A nanobody against a Hymenobacter HEAT repeat domain-containing protein

The surface this nanobody covers is a patch of helices and adjoining loops on a HEAT repeat domain-containing protein from Hymenobacter. It presents a mixture of nonpolar side chains, polar side chains and exposed backbone.

The target sequence is: MKKQFLLLAFGLVLAGTAVAQTYQAPTGYTLKAAEDYARYNAQVIEAVNWLEATPPTKEAAQRQPTNQFLMQWMTGTPAVSVQLQEYTAEITAKDPNLLMLFLGGWSRYQLQHPETKDAVLLNTEAVKTVLKGYQAGGYKRNKKIESLIALNDKGTLTDWVKAQMKSKG

The starting nanobody is: QVQLQESGGGLVQAGGSLRLSCAASGSISSFSRMGWYRQAPGKQRELVAVILGWYPYYADSVKGRFTISRDNAKNTVYLQMDSLRPEDTAVYYCNARPRDDYTTFYWGQGTQVTVSS

Computed backbone of the complex, before any changes:
């Protein structure tokens, strides 16, 4: 009951093998018909969640194939229609990983809300994904993104997004 | 309506270069998605490269050898193909998606690229 009791309290921690469910990028996928794309909806959402939570300086072996899968899926799927605006270049052009977060956040939200046609909402959710991914760390300092984080904290990010879309039309 | 016309295919020796062009007509904004797919005999059609506004993306098999670019004034997208290999032999298709109608995909008729050893 003595040391074994302590091990029973934490014994599974000390003697146990931690079996982590490690994210793995999809491989061997086929994307030729519309039904092929829908088959991967869950994997798309998982991949975006992983990109958002994982600094680009970590797990590089998984990040490249993840980005490849997501880009191939997004270009051919009828389920989402990511639209880039001029402001998107201002916040993502310096780092392709930020663009992947934007594209991913849009696609994830639209998959989870397939009837949404609110362009301001879709742009805002894509931007929020960039902000959250940036805050997870591993990105070079980006003053534009930091200014948008401040707007989001004040509850004015959507108004900023609206203004960007109106100025470009 | 968007109409796509590819050009620039042909026969080239391994190690050579080709430049594909895709002229788009109709209402395509500078932020429309445009890209290139290819299909070799007996294989599935695969994404080669896509440009989303200003950002180019490449399949791993062509990264570093192919360059996609767009000329908005001419409504034309290009695929510069360098260091060509026999496995690049395929029909290359231009593809475009309207900005305001994501359920519609426009395809060109394709242009043959043949890389001889």
């Amino acid at each position: 009951m003595k040391k074994q009791f302590l091990l029973l309290a934490f014994g599974l921690v000390l003697a146990g093998t931690a079996v982590a469910q490690t994210y793995q990028a999809p491989t061997g996928y086929t994307l030729k018909a519309a039904e092929d794309y829908a088959r991967y909806n869950a994997q798309v959402i998982e991949a975006v969640n992983w990109l958002e939570a994982t600094p680009p300086t970590k797990e590089a072996a998984q990040r490249q194939p993840t980005n490849q899968f997501l880009m191939q899926w997004m270009t051919g799927t009828p389920a989402v229609s990511v639209q880039l605006q001029e402001y998107t270049a201002e916040i993502t052009a310096k780092d392709p990983n930020l663009l992947m977060l934007f594209l991913g956040g849009w696609s994830r939200y639209q998959l989870q809300h397939p009837e949404t046609k609110d362009a301001v909402l879709l742009n805002t959710e894509a931007v929020k994904t960039v902000l959250k991914g940036y805050q997870a760390g591993g990105y070079k300092r980006n003053k534009k993104i930091e200014s948008l984080i401040a707007l989001n904290d004040k509850g004015t990010l959507t108004d900023w997004v609206k203004a960007q879309m109106k100025s470009k039309g | 309506q968007v109409q796509l016309q590819e050009s620039g295919g042909g026969l080239v020796q391994a190690g050579g270069s080709l430049r594909l062009s895709c002229a788009a007509s109709g209402s395509i904004s500078s932020f429309s998605r445009m890209g290139w797919y290819r299909q070799a005999p007996g294989k599935q059609r695969e994404l080669v490269a896509v440009i989303l506004g200003w950002y180019p993306y490449y399949a791993d098999s062509v990264k570093g050898r192919f360059t996609i670019s767009r000329d908005n004034a001419k409504n034309t997208v290009y695929l510069q193909m360098d260091s060509l290999r026999p496995e690049d032999t395929a029909v290359y298709y231009c593809n475009a998606r309207p900005r305001d109608d994501y359920t519609t995909f426009y395809w060109g008729q394709g242009t043959q690229v043949t890389v001889s050893s």

All structures here are predicted, and every verdict on binding is computed from them rather than measured. Residues are numbered sequentially along each chain, not by an antibody scheme. Substitutions are always in the binder, and each variant is built on and compared with the running best.

Q: The binder's Arg97, in CDR3, hydrogen-bonds to the target backbone at Thr77 and Val80. What does p.Arg97Thr do?

A: It is predicted to weaken binding greatly, and the starting design stays. No reliable placement on the target emerges. Threonine is probably too short to reach the backbone carbonyls that arginine can bridge.

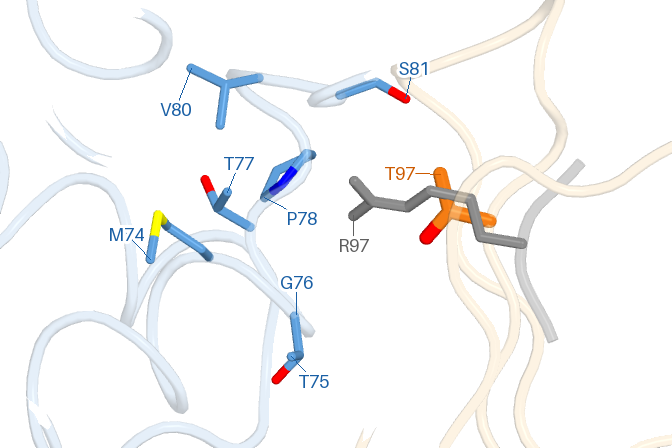
The site of p.Arg97Thr, with the old side chain gray, the new one orange, and target residues including Thr75, Thr77 and Val80 blue. In every panel, a dashed line is a polar contact in that particular model; the text goes by what most predictions agree on, which may be fewer bonds.

Q: Tyr55, in CDR2, rests against the target's Leu99. How does p.Tyr55Glu fare?

A: It comes out far behind in the prediction and is dropped. Its position on the target is uncertain, but a charged carboxylate is plausibly a poor replacement for a ring beside leucine.

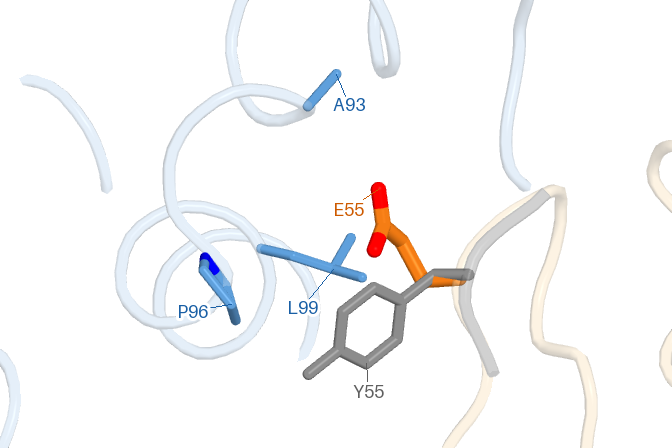
The p.Tyr55Glu variant laid onto the earlier design's pose, near target Ala93, Pro96 and Leu99.

Q: Phe105, in CDR3, lies against the target's Gly76 and Pro78. What follows from p.Phe105Met?

A: The calculation favors it, and it becomes the running best. Met105 keeps only the Gly76 contact. Elsewhere, binder Ser32 meets target Gln83, and binder Trp54 gains packing on Thr88 and a hydrogen bond to the Gln85 backbone, while binder Leu52 leaves Met71. Flexible methionine may let the whole nanobody settle differently.

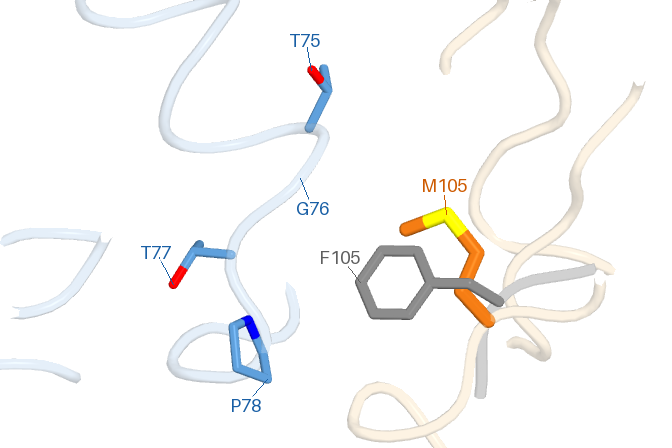
The substitution p.Phe105Met beside target Thr75, Gly76, Thr77 and Pro78.

Q: Tyr102, in CDR3, covers the target loop from Pro78 through Ser81. What happens when p.Tyr102Phe removes its hydroxyl?

A: The predicted effect is strongly negative, so tyrosine stays. Phe102 touches only target Ser81. In this version of the binder, the hydroxyl may help seat the ring along the loop.

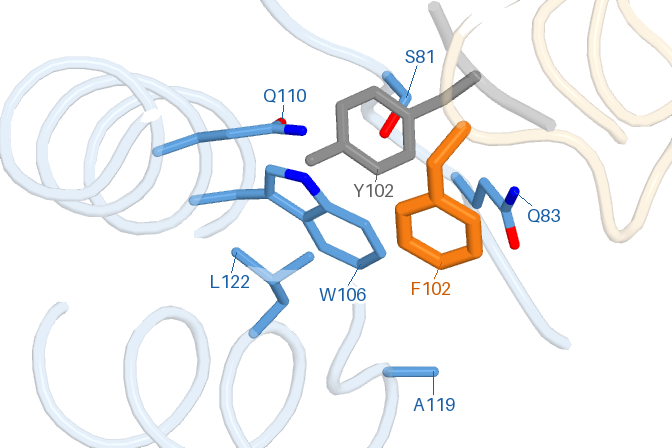
The site of p.Tyr102Phe, with the old binder laid onto the new pose, near target Ser81, Gln83 and Trp106.

Q: Tyr57, in CDR2, contacts Met71 on a target helix. How does p.Tyr57Leu compare?

A: It is heavily disfavored by the calculation and set aside. There is no dependable model of the complex. Leucine is nonpolar like its intended neighbour in the fold of this interface, but may lack the reach and broad face of an aromatic ring.

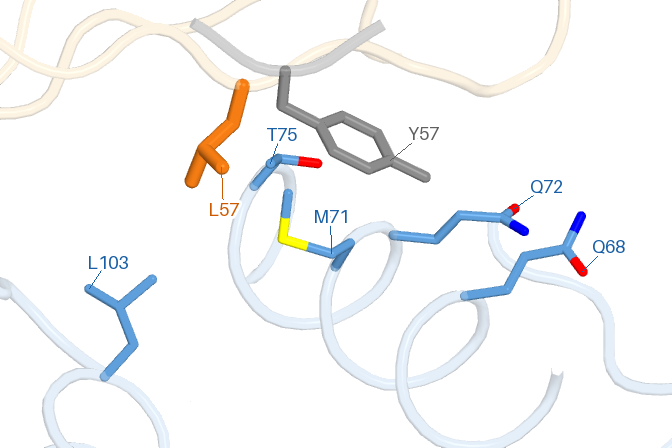
The substitution p.Tyr57Leu among target Gln68, Met71 and Gln72.

Q: The binder's Leu52 touches target Leu84 and Leu103, its Tyr55 touches Met71 and Leu99, and its Tyr102 spans Pro78 through Ser81. What comes of combining p.Leu52Val, p.Tyr55Gly and p.Tyr102Asp?

A: Predicted binding weakens sharply, and the running best holds. The variant cannot be placed with confidence. All these side chains shrink, so lost packing is a likely cause, though no single substitution can be blamed.

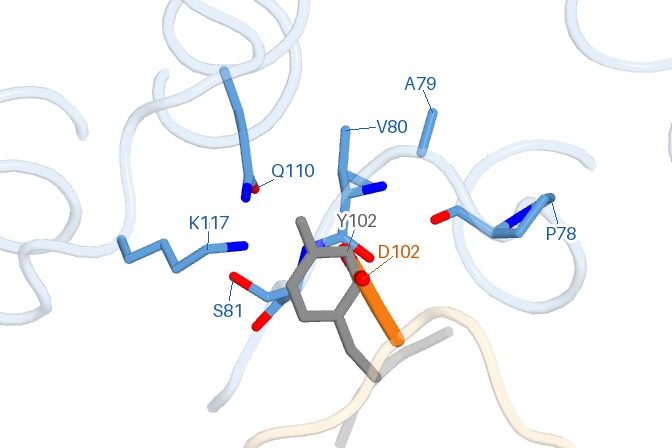
The p.Tyr102Asp site, with the variant laid onto the earlier design's pose, beside target Pro78 through Ser81.

Q: Arg33, in CDR1, lies against target Thr75 and hydrogen-bonds to its backbone. Binder Leu52 meets Leu84 and Leu103, and binder Tyr57 meets Met71. What about p.Arg33Tyr, p.Leu52Tyr and p.Tyr57Asn together?

A: They come out far behind in the prediction, and none is kept. Without a trustworthy pose, the lost arginine bond, crowding at position 52 and the missing ring at 57 all remain possible causes.

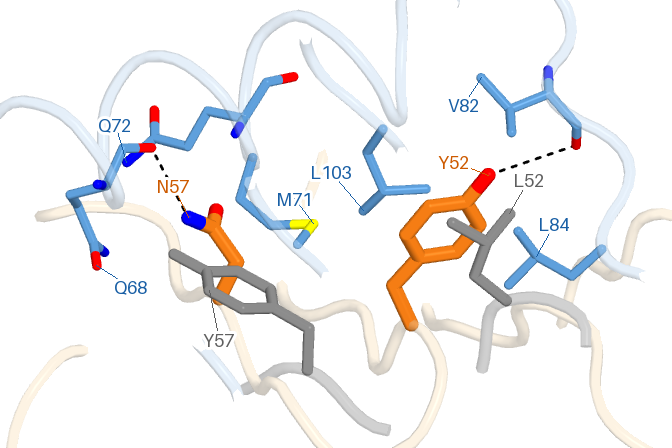
The substitutions p.Leu52Tyr and p.Tyr57Asn with target Met71, Leu84 and Leu103.

Q: Trp54, in CDR2, touches target Leu84, Thr88, Ala89 and Leu99 and bonds to the Gln85 backbone. With binder Arg33 on Thr75 and binder Tyr102 on the Pro78 loop, how do p.Arg33Ser, p.Trp54Tyr and p.Tyr102Ile fare?

A: The calculation strongly disfavors the set, which is discarded. No clear binding arrangement appears, perhaps because smaller side chains loosen several parts of the interface at once.

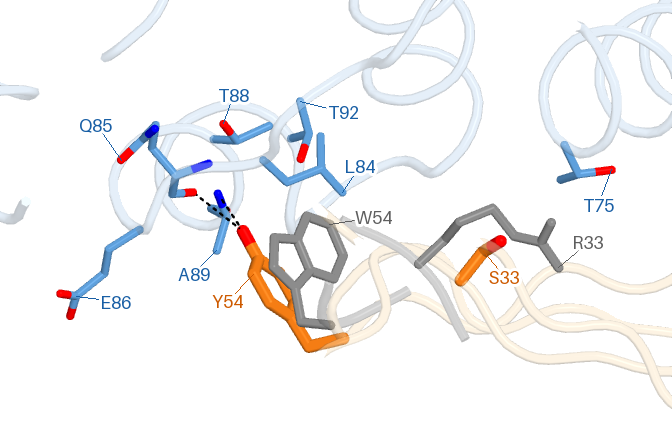
The substitutions p.Trp54Tyr and p.Arg33Ser with target Thr75, Gln85, Thr88 and Ala89.

Q: Binder Ser32 touches target Gln83, binder Trp54 holds the patch around Thr88, and binder Met105 touches Gly76. What is the effect of p.Ser32Thr, p.Trp54Tyr and p.Met105Phe?

A: The predicted effect is large and negative, leaving the running best unchanged. The pose is too uncertain to read. Undoing the favored methionine and shrinking the tryptophan could each contribute, but neither is isolated here.

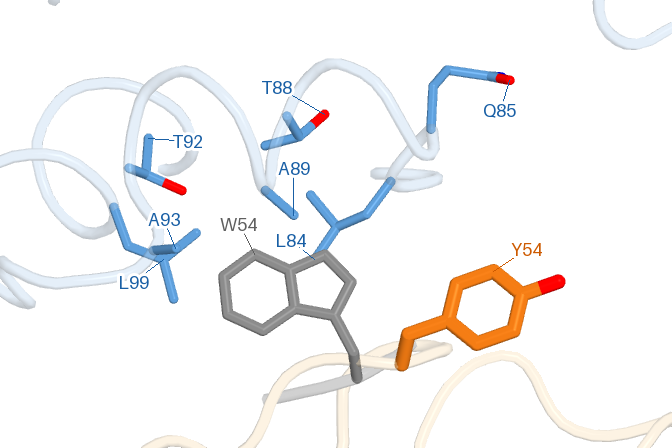
The substitution p.Trp54Tyr near target Leu84, Thr88, Ala89 and Leu99.

Q: Binder Tyr102 still lies along target Pro78 through Ser81. What does p.Tyr102Leu do?

A: It is predicted to weaken binding greatly, and the variant is dropped. Leu102 touches target Ser81 and Lys117 but leaves the rest of the loop, and binder Arg99 loses its hydrogen bond to Gln83. In this setting, replacing tyrosine seems to unseat part of CDR3.

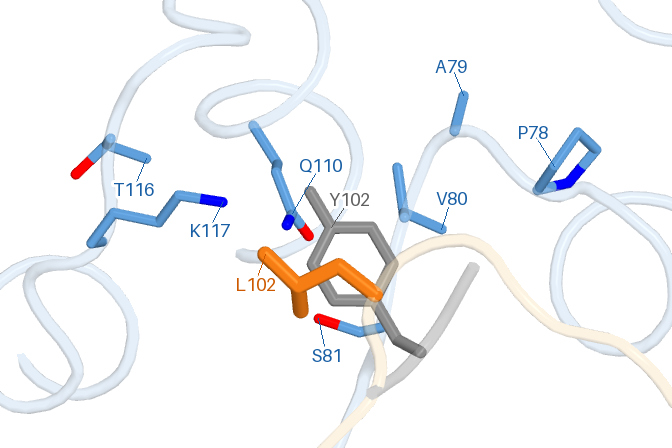
The substitution p.Tyr102Leu with target Pro78, Ser81 and Lys117.

Q: Binder Tyr57 rests on target Met71. How does p.Tyr57Trp compare?

A: It comes out ahead in the prediction and becomes the running best. Trp57 keeps Met71 and adds target Gln68, which also gains hydrogen bonds to the binder backbone at Tyr58 and Asp60. Binder Leu47 replaces Val50 against target Thr75. The larger ring probably covers more of the helix, consistent with the poor showing of leucine here.

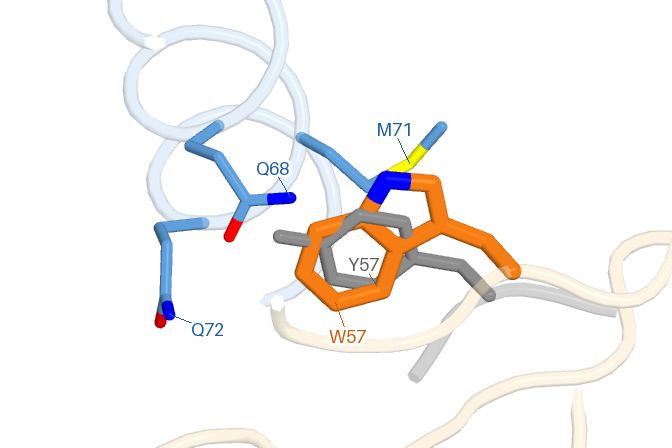
The substitution p.Tyr57Trp beside target Gln68, Met71 and Gln72.

Q: Binder Arg33 now touches target Thr75 and bonds to the backbone of Met74, Thr75 and Val82. Binder Leu52 meets Leu84 and Leu103, and binder Tyr102 meets Pro78, Val80 and Ser81. What follows from p.Arg33Asn, p.Leu52Met and p.Tyr102Leu?

A: The combination is predicted to strengthen binding and is carried forward whole. Asn33 touches Thr75 without the hydrogen bonds, Met52 adds Met71 to its leucine partners, and Leu102 touches Pro78 and Ser81. In the binder framework, Tyr37 meets target Gln72, and the Leu47 backbone bonds to Gln68 and Gln72. Binder Ser32 and Leu47 leave Gln83 and Thr75 respectively, and Trp54 loses its Gln85 bond. The nanobody may lean toward the Met71 helix in a way that accommodates Leu102, but this variant cannot apportion the credit.

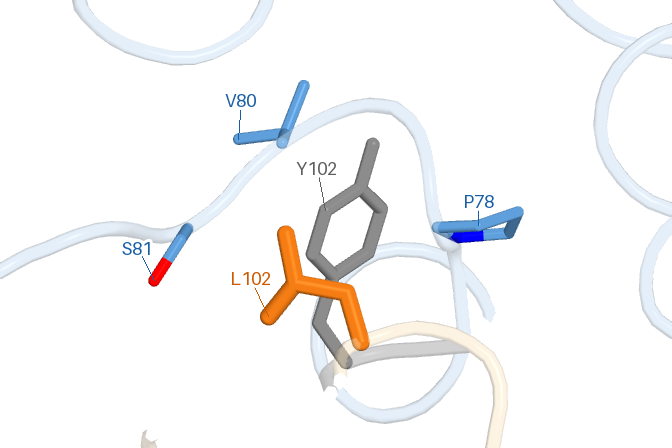
The p.Tyr102Leu site, with the old binder laid onto the new pose, beside target Pro78, Val80 and Ser81.

Q: Binder Trp54 touches target Ala89, while binder Tyr55 touches Leu84 and Leu99 and bonds to Thr92. Binder Arg97 lies on Thr75 and Gly76 and bonds to the backbone of Met74, Thr75 and Thr77. What do p.Trp54Tyr, p.Tyr55Gln and p.Arg97Tyr do?

A: They are strongly disfavored by the calculation and left behind. No credible pose results. Losing the ring at 55 and the arginine at 97 is a plausible cause, given the earlier single substitutions there.

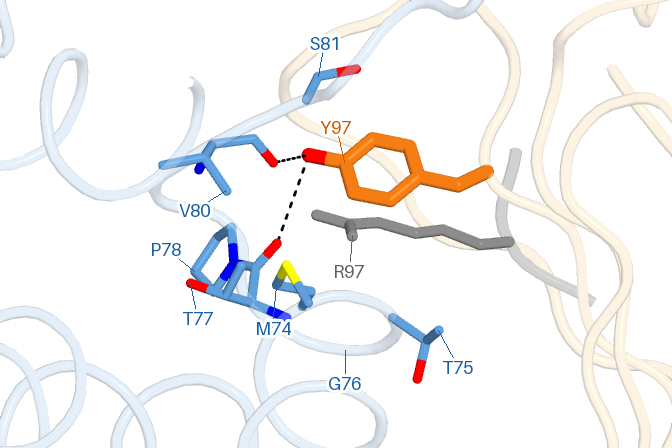
The substitution p.Arg97Tyr with target Met74, Thr75, Gly76 and Thr77.

Q: Binder Trp57 covers target Gln68 and Met71. What happens with the reversion p.Trp57Tyr?

A: It falls far behind in the prediction, so tryptophan stays. Tyr57 retains only Met71. Binder Tyr37 and Val50 lose packing on Gln72 and Met71 respectively, and binder Leu47 loses its Gln68 bond. New contacts with target Thr75, Gly76 and Val80 apparently cannot make up for the looser hold on the helix.

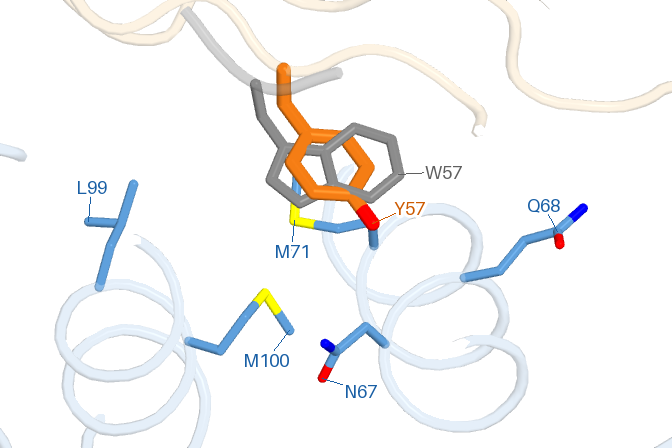
The substitution p.Trp57Tyr near target Asn67, Gln68 and Met71.

Q: Binder Leu102 touches target Pro78 and Ser81. What happens with the reversion p.Leu102Tyr?

A: The predicted effect is negative, and leucine stays. Tyr102 regains target Val80, binder Arg97 bonds to that residue's backbone, and binder Thr103 and Met105 reach Pro78 and Gly76. Binder Met52, however, loses Leu84. The contacts do not readily explain the result, but the preference at 102 evidently depends on the surrounding sequence.

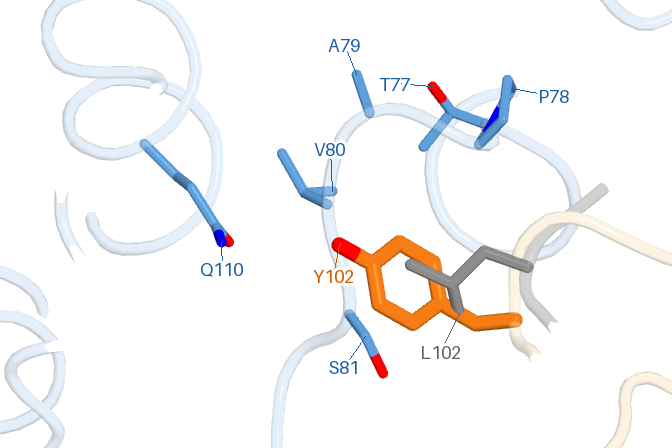
The substitution p.Leu102Tyr along target Pro78, Ala79, Val80 and Ser81.

The overall best design carries p.Arg33Asn, p.Leu52Met, p.Tyr57Trp, p.Tyr102Leu and p.Phe105Met. It comes out far ahead of the start in the prediction, with a confidently modelled interface.

Its sequence is: QVQLQESGGGLVQAGGSLRLSCAASGSISSFSNMGWYRQAPGKQRELVAVIMGWYPWYADSVKGRFTISRDNAKNTVYLQMDSLRPEDTAVYYCNARPRDDLTTMYWGQGTQVTVSS

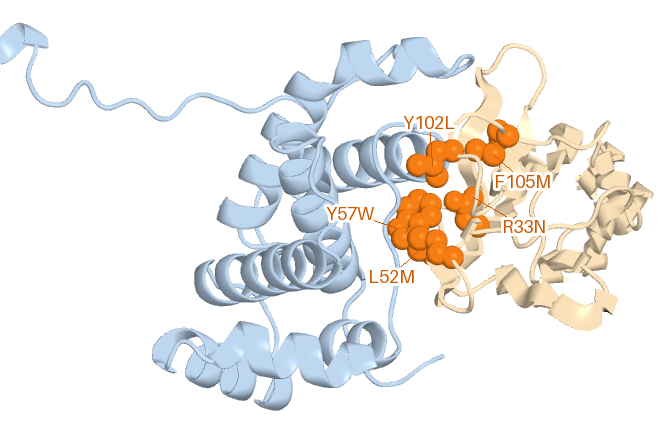
The whole final complex, with the target pale blue, the binder pale orange and side chains that differ from the start as orange spheres.

Against this target, the predictions favor large aromatic and nonpolar side chains in CDR2. They prefer tryptophan at binder position 57, over target Gln68 and Met71, and tyrosine at 55, against Leu84, Thr92 and Leu99. Binder Met52 spans target Met71, Leu84 and Leu103, although it and Asn33 are favored only as part of a combination. Binder Trp54 rests on Ala89 and is replaced only within disfavored combinations. Framework residues Tyr37, Leu47, Val50 and Asp60 extend the contact along the target helix from Gln64 to Thr75.

In CDR3, the predictions favor arginine at 97, donating hydrogen bonds to the target backbone around Thr75, and methionine over phenylalanine at 105. Position 102 depends on context, with tyrosine preferred in the earlier setting and leucine alongside Asn33, Met52 and Trp57. The predictions argue against giving up Arg97, putting an acidic side chain at 55, shrinking residue 57, or assuming that a substitution behaves alike in every background.